Edits to a minibinder against the bacterial ribonuclease P protein component

The binder covers a surface of the ribonuclease P protein component where a helix lies beside several strands and a loop. Aromatic and aliphatic side chains there are bordered by arginines. The binder has 64 residues and three helices. All structures and outcomes below are model predictions, and none comes from an experiment.

Target sequence: MSPAAGKPPVPGSRHTLPKSERIRRRSEFSALFESGRRIHTGSLTVILGRNPSGTRRLGLVVGRRVAKTAVRRNRMKRLLREFFRLNKHRLPASQDILIVARKDFSSMKCQDLCGELEKALAGRMKA

Starting binder sequence: EEPRFTTRIFQAARDSYQELRKRGFSPDEIMRILRAIFSRYFGPKYRDLIDMVLAILEELFENE

In silico complex, binder last:
């Protein structure tokens, strides 16, 4: 179901990251997958690499096989963007992080998802 | 895990995706074809790797 028809579309929700904090180019995704360090969890694969831009950047992959509806996929992306926004200061400078969903966690409590990400990033993120 | 193996699978899937696009297949058709071929070829042991590779390809080409 689309957003309510009585409101104008608002691109860039309150959880949208600036473009400078997003991994956007195909070559950047490919390079990160090919050379990045992979950390597997029950719900996610986290792939870590460095970038030349001096910022922390996030890439998200939520496939249609993992979550069948766009509503669920967008919710999953929103949860991951929120984790990144709240925790990016704890990552090394110039860090790229690519998060690939392995399961539909759209109904998971934020606390549980955050805990899973904290475990995956243990030793690579400041307290 | 051996980076060369997973990298080779990713590159093969990417090249196959691009070739099938040239032949006129839709992204959805390509995902079904590649999943079937790679699942049959590598078997269930590599399901998680195949799922990850194809999800990344889906994201890359749908944002392009």
């Amino acid at each position: 179901m689309s957003p309510a028809a009585g409101k104008p579309p608002v691109p860039g929700s309150r959880h949208t990251l600036p473009k400078s904090e997003r991994i956007r180019r195909r070559s950047e995704f490919s390079a990160l997958f090919e050379s990045g360090r992979r950390i597997h969890t029950g719900s996610l694969t986290v792939i870590l690499g460095r970038n030349p831009s001096g910022t922390r950047r996030l890439g998200l992959v939520v496939g249609r096989r993992v979550a069948k509806t766009a509503v669920r996929r967008n919710r999953m992306k929103r949860l991951l963007r929120e984790f990144f926004r709240l925790n990016k200061h704890r990552l090394p400078a110039s860090q790229d992080i690519l998060i690939v969903a392995r399961k539909d966690f759209s109904s998971m409590k934020c606390q549980d998802l955050c805990g899973e990400l904290e475990k995956a990033l243990a030793g690579r993120m400041k307290a | 895990e051996e980076p060369r193996f997973t990298t080779r699978i990713f590159q093969a899937a990417r090249d196959s995706y691009q070739e099938l696009r040239k032949r006129g297949f839709s992204p959805d058709e390509i995902m079904r074809i590649l999943r079937a071929i790679f699942s049959r070829y590598f078997g269930p042991k590599y399901r998680d790797l195949i799922d990850m590779v194809l999800a990344i390809l889906e994201e890359l080409f749908e944002n392009e």

Each variant is made from, and compared with, the working design, meaning the best so far. Residues belong to the binder unless marked as the target's.

1. M52->I/E59->N. In helix 3, M52 rests against target F33 and T45, while E59 touches target V61 and forms a salt bridge with target K77. On this prediction, the edits leave binding about the same, and neither is kept. I52 retains methionine's partners, suggesting that a branched hydrophobic residue also fits. N59 loses the salt bridge, while E64 gains one with target R26.

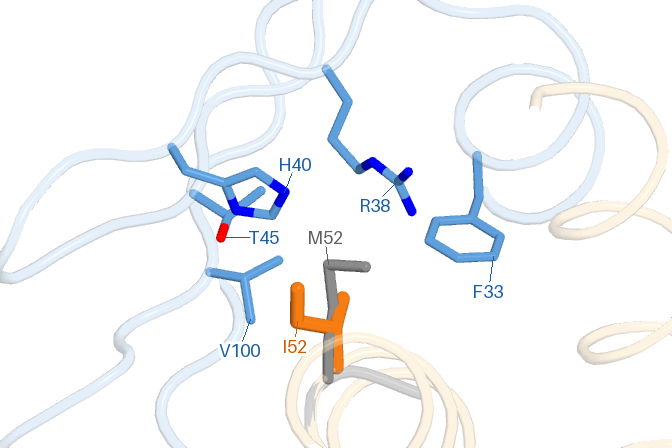
M52->I near target F33 and T45, with the old side chain gray, the new one orange and target residues blue. In every panel, a dashed line is a polar contact in that particular model; the text follows the consensus of the predictions, so the two can differ.

2. E58->Q/L60->K. In helix 3, E58 pairs with the charge of target R64 and hydrogen-bonds to its backbone; L60 contacts target R26 and F29. In this model, the variant appears worse at binding and is dropped. It cannot be placed reliably. Removing an acid and adding a base plausibly both suit these arginines poorly.

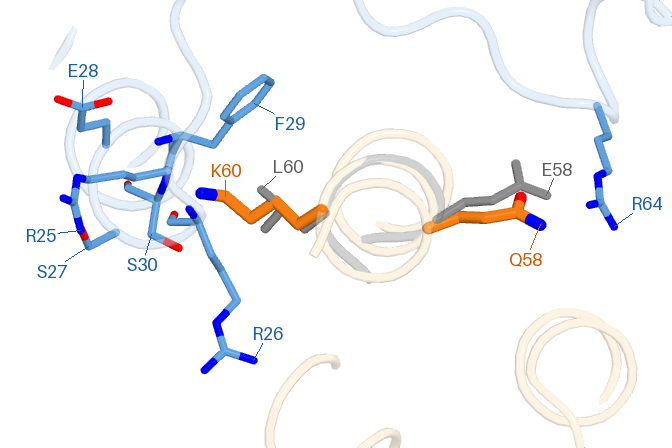
E58->Q/L60->K overlaid on the earlier pose, near target R26, F29 and R64.

3. R35->P. In helix 2, R35 lies against the similarly charged target R65. The variant is predicted to bind about equally well and is not kept. P35 has no lasting target contact, and E58 loses its backbone hydrogen bond to target R64. Relief of repulsion may offset those losses.

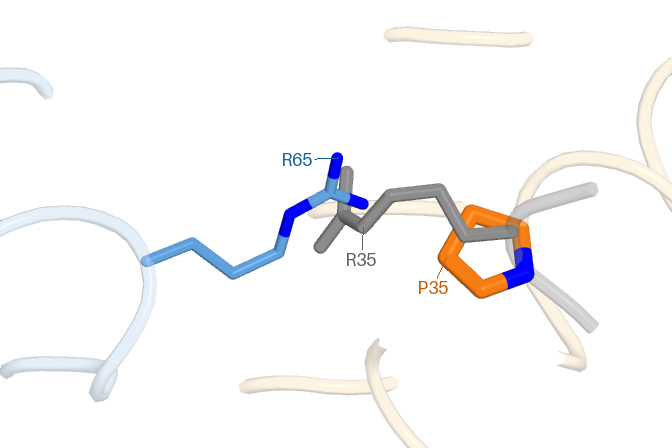
R35->P near target R65.

4. F10->Q/E59->Y. F10, in helix 1, sits against target S30 and F33; E59 meets target V61 and K77. The computed result is a large regression, and the variant is dropped. No dependable pose emerges. Losing hydrophobic packing at 10 or crowding position 59 with a ring could be responsible.

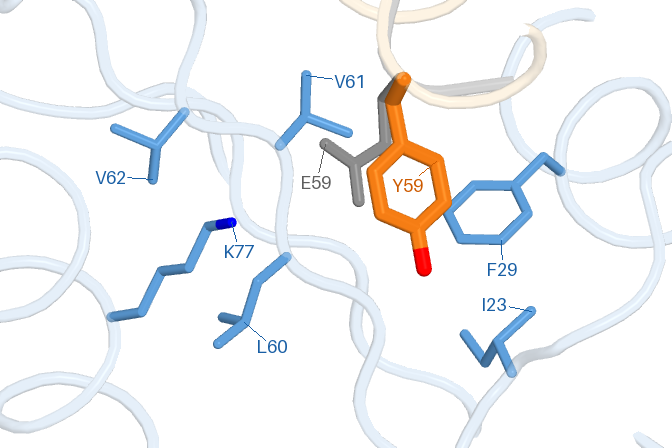
E59->Y near target F29, V61 and K77.

5. T7->V/I56->M. T7, in helix 1, touches target E34, and I56, in helix 3, touches target F33 and V61. The edits are predicted to strengthen binding, and both enter the working design. V7 keeps threonine's contact, while M56 additionally reaches target F29 and L98. F10 and Q11 engage target E34, and E59 trades its salt bridge for contact with target F29. The longer, flexible methionine probably fills the hydrophobic patch better, though its effect is not isolated.

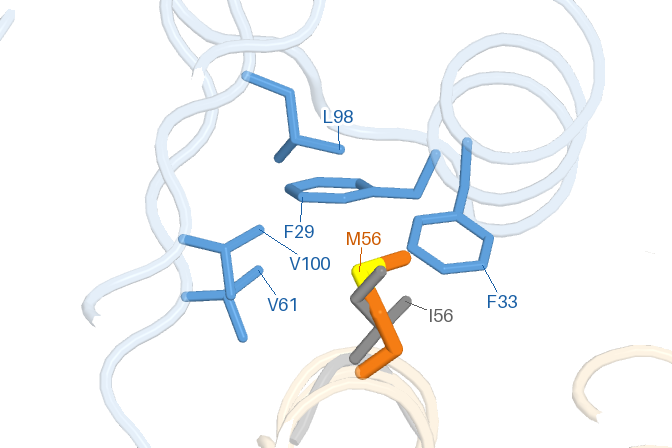
I56->M among target F29, F33, V61 and L98.

6. T6->I/F61->M. T6, in helix 1, now lies on target F33, and F61, in helix 3, on target R26. The model leaves this variant much worse at binding, and it is dropped. I6 keeps its contact, but M61 disengages; F10 loses target S30 and E34, and Q11 its hydrogen bond to target E34. Loss of an aromatic face against arginine, or displacement of helix 1, may explain the decline.

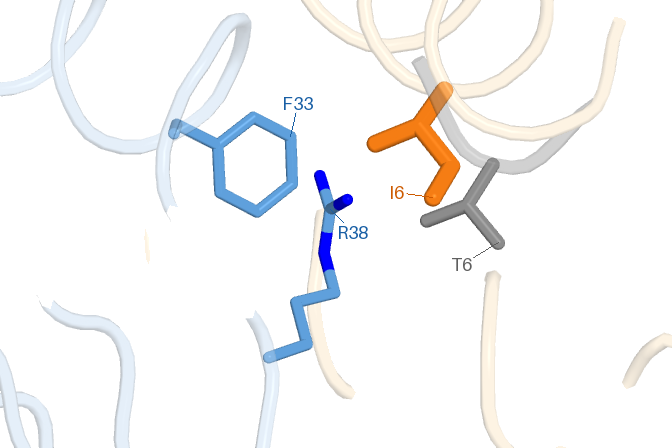
T6->I near target F33 and R38.

7. P27->F. P27, in helix 2, has no persistent target contact. The variant is predicted to bind better and becomes the working design. F27 only grazes target R64, and L60 loses contact with target F29. These contacts do not explain the gain; an effect on the binder's own fold is possible.

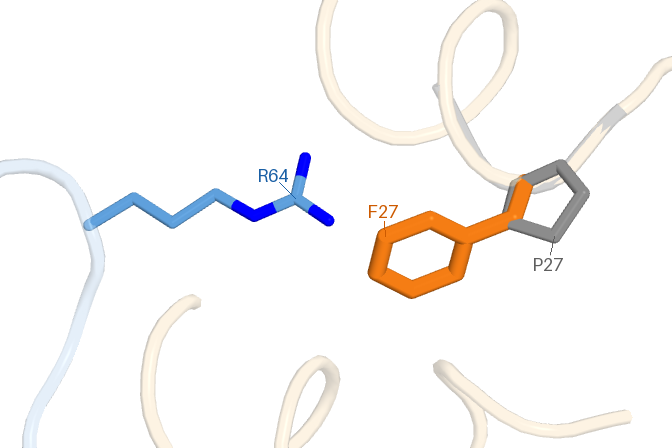
P27->F near target R64.

8. D28->E/L60->W. D28, in helix 2, forms a salt bridge with target R64. L60 lies against target R26 and hydrogen-bonds to it through the backbone. The prediction is a large step back, and neither edit is kept. E28 preserves the bridge, but W60 lacks the hydrogen bond and F10 loses its target contacts. Tryptophan's bulk may shift the binder enough to unseat F10.

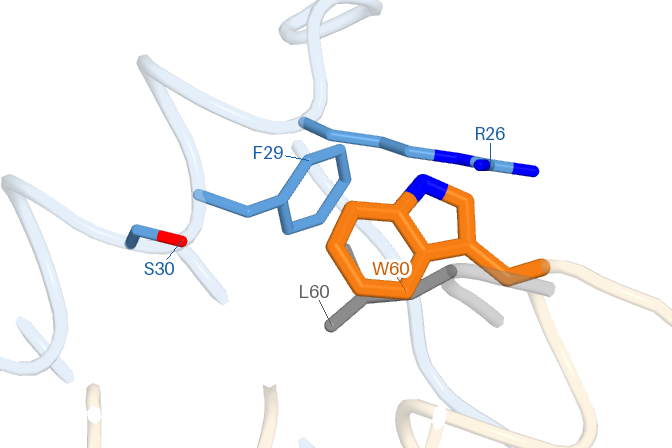
L60->W near target R26, F29 and S30.

9. V7->E/E58->K. V7 touches target E34, and E58 lies against target R64, bonding to its backbone. On this prediction, binding becomes much weaker, so the variant is dropped. Its placement is uncertain. Each edit puts a charge beside a like charge on the target, making repulsion a likely cause.

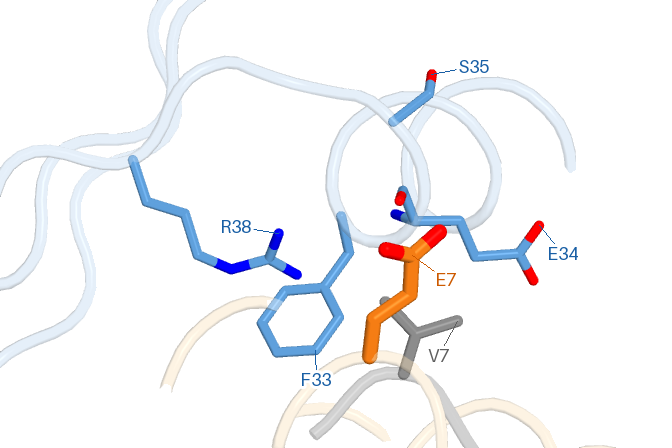
V7->E near target F33, E34 and R38.

10. E59->Q/L60->F. E59 contacts target F29 and V61, and L60 contacts target R26. In the model, the variant appears far poorer at binding and is dropped. Q59 loses target V61, while F60 adds target F29. Q11 and R14 both lose their polar links to target E34. As with tryptophan, a ring at 60 may disturb helix 1, although Q59 could contribute.

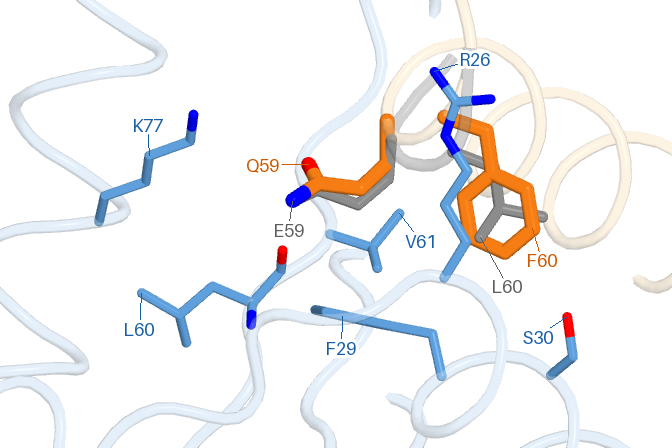
E59->Q/L60->F near target R26, F29 and V61.

11. F27->K/V53->A. F27 brushes target R64; V53, in helix 3, has no stable target contact. The variant is expected to bind much more weakly and is dropped. K27 makes no lasting contact, and A53 just reaches target F33. New salt bridges form with target R65 and K77, but E62's bridge to target R64 and Q11's hydrogen bond disappear. Poorer internal packing, or added positive charge near target R64, may be responsible.

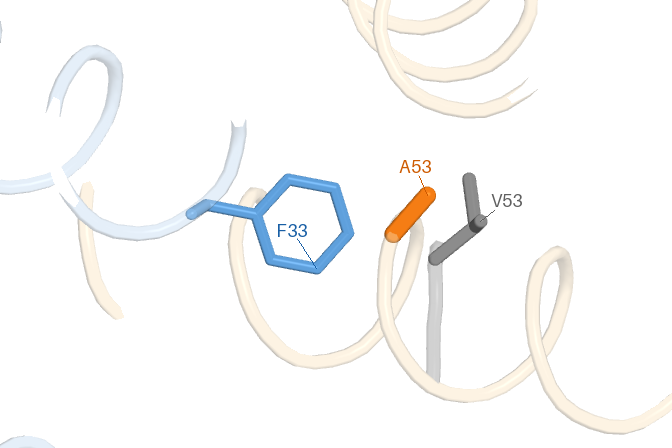
V53->A near target F33.

12. E64->D. The terminal E64 both rests on target R26 and pairs with its charge. The computed result is essentially no change, and E64 stays. D64 keeps the salt bridge without the packing, suggesting that the extra side-chain length matters little.

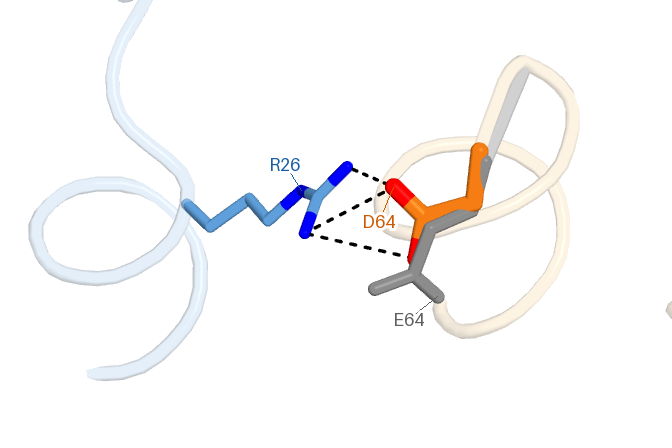
E64->D near target R26.

13. P3->D/R14->K. In helix 1, P3 skims target R38, and R14 forms a salt bridge with target E34. The prediction is stronger binding, and both edits are carried forward. D3 settles against target R38 and hydrogen-bonds to target H40. K14 keeps the bridge, while Q11 switches from hydrogen bonding to packing against target E34. An acid plausibly suits the basic edge near position 3, but the edits are not tested separately.

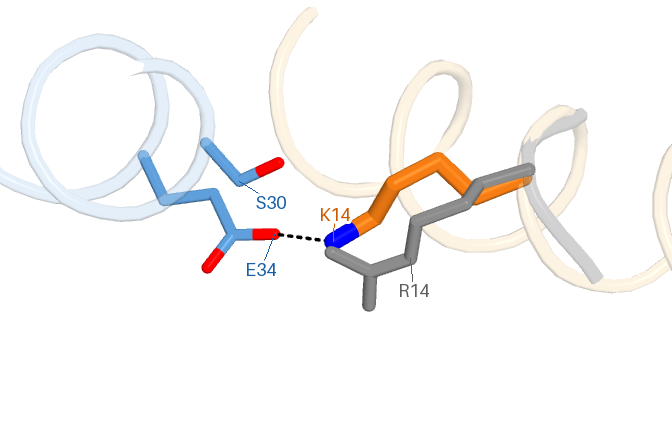
R14->K near target S30 and E34.

14. F10->L/K14->L. F10 covers target S30, F33 and E34, and K14 pairs with target E34. The modelled variant is much worse at binding and is dropped. L10 retains target S30 and F33, while L14 contacts target R26. Helix 1 thus loses much of its hold on target E34, a likely cause, although D3's hydrogen bond and D48's salt bridge to target R102 also vanish.

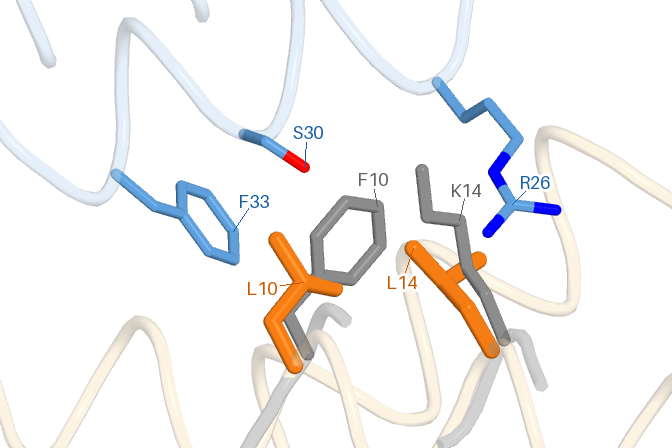
F10->L/K14->L near target R26, S30 and F33, with the earlier binder overlaid on the new pose.

15. E1->S/E59->N. The terminal E1 makes no regular target contact; E59 touches target F29 and V61. The variant is predicted to bind better and becomes the working design. S1 remains free, N59 keeps both partners, and M56 contacts target F29 again. A neutral residue may suit this hydrophobic spot, but N59 brings no net gain in variant 1, so the other edits may matter.

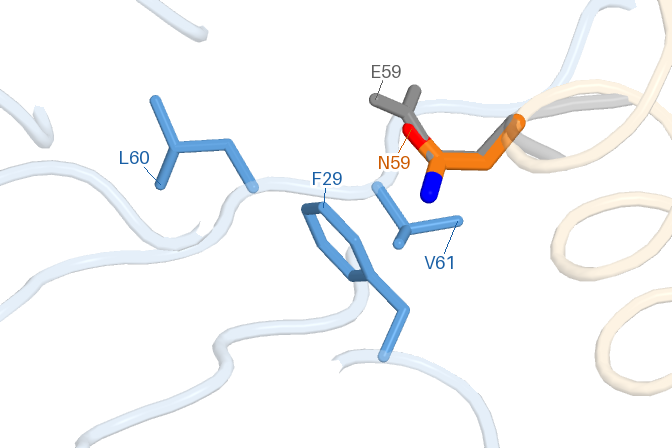
E59->N near target F29 and V61.

16. Y41->E/L57->V. Neither Y41, in helix 2, nor L57, in helix 3, consistently touches the target. The computed outcome is about level with the working design, which stays. The new residues also remain off the interface, which probably explains the tolerance.

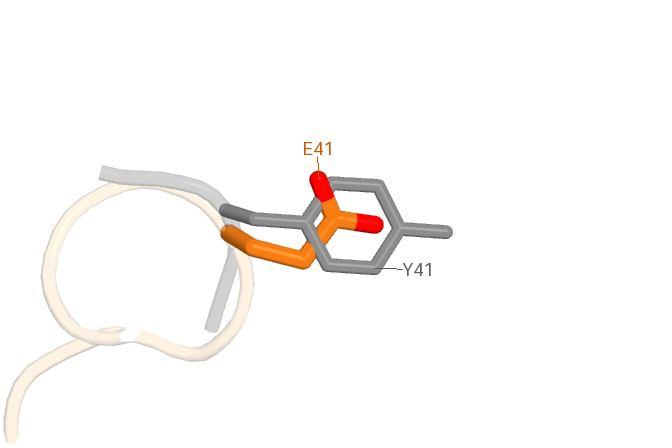
Y41->E, with no target residue close enough to draw.

17. D48->N/E64->T. D48, in helix 3, forms a salt bridge with target R102, and E64 with target R26. On this prediction, binding hardly changes, and neither edit is kept. N48 only grazes its arginine, while T64 still lies against target R26. Both bridges seem dispensable, perhaps because solvent competes for exposed charges.

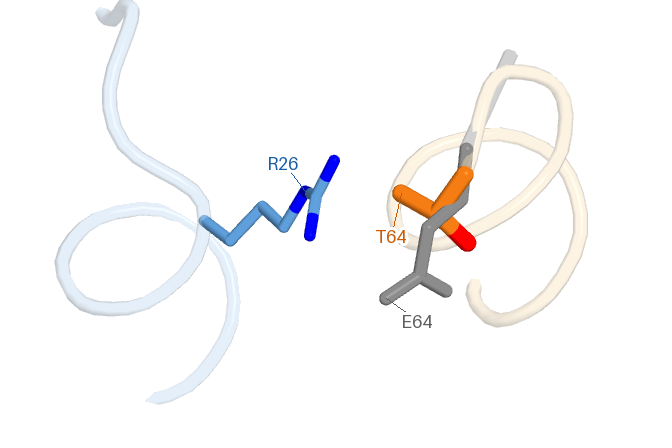
E64->T near target R26.

18. E62->K/E64->D. In the tail, E62 pairs with target R64, and E64 with target R26. The model finds the variant about equally good at binding, and it is not kept. K62 sits near the positive target R64 and R73, while D64 keeps its bridge. E58 gains a salt bridge with target R64, which may compensate.

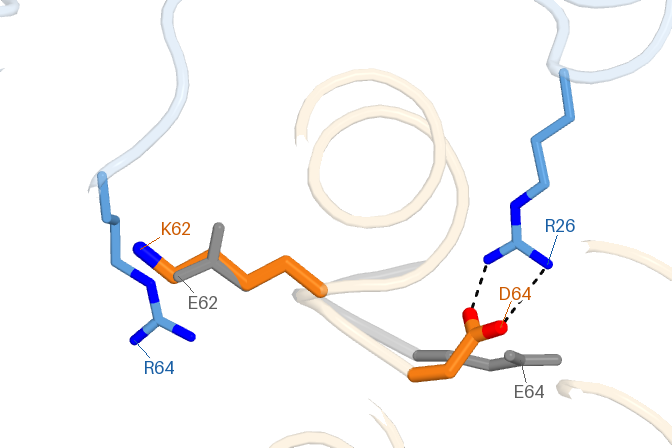
E62->K/E64->D near target R26 and R64.

19. F10->L/R35->I. F10 contacts target S30, F33 and E34, and R35 lies against target R65. Predicted binding is about the same, and the working design stays. L10 retains only target F33, which V7 now also touches. I35 scarcely reaches target R65, which pairs with D51. This tolerance of L10 points to K14->L as the likelier liability in variant 14, although I35 could be compensating here.

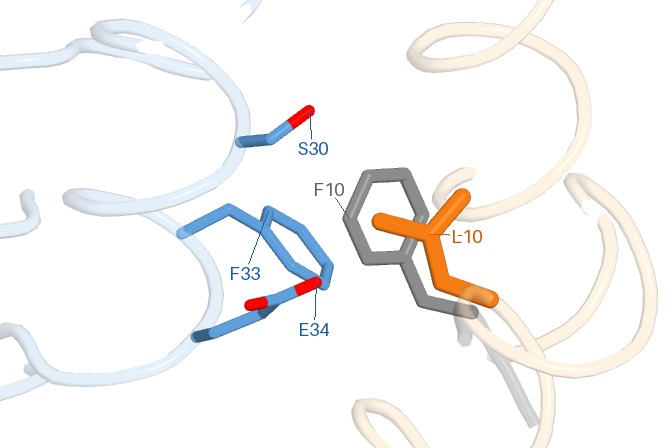
F10->L near target S30, F33 and E34.

The best design overall is variant 15, carrying E1->S/P3->D/T7->V/R14->K/P27->F/I56->M/E59->N. It is predicted to bind far better than the starting design, with a confidently modelled interface.

Final binder sequence: SEDRFTVRIFQAAKDSYQELRKRGFSFDEIMRILRAIFSRYFGPKYRDLIDMVLAMLENLFENE

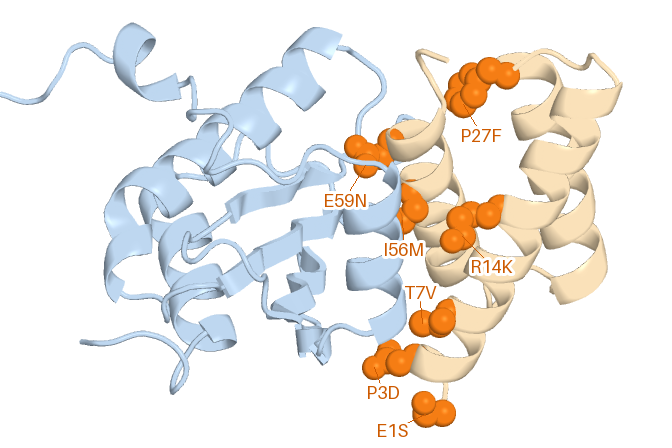
The final complex, with the target pale blue, the binder pale orange and side chains that differ from the start as orange spheres.

The predictions favor hydrophobic cover over target F29, F33 and V61: methionine at 56, methionine or isoleucine at 52, and phenylalanine at 10, where leucine is tolerated in one setting. Asparagine at 59 borders this patch, and L60 and F61 lie against target R26. Along helix 1, they favor valine at 7 and a positive residue at 14 beside target E34, with aspartate at 3 near target R38 and H40. The best design holds acids at 28 and 58 against target R64 and benefits from phenylalanine over proline at 27. The charges at 35, 48, 62 and 64 appear replaceable.

The predictions argue against aromatic or positive residues at 60, loss of the acid at 58, loss of the base at 14 or the ring at 61, an acid at 7 and glutamine at 10. Each of these cautions comes from paired edits, so the blame for any single one remains an inference.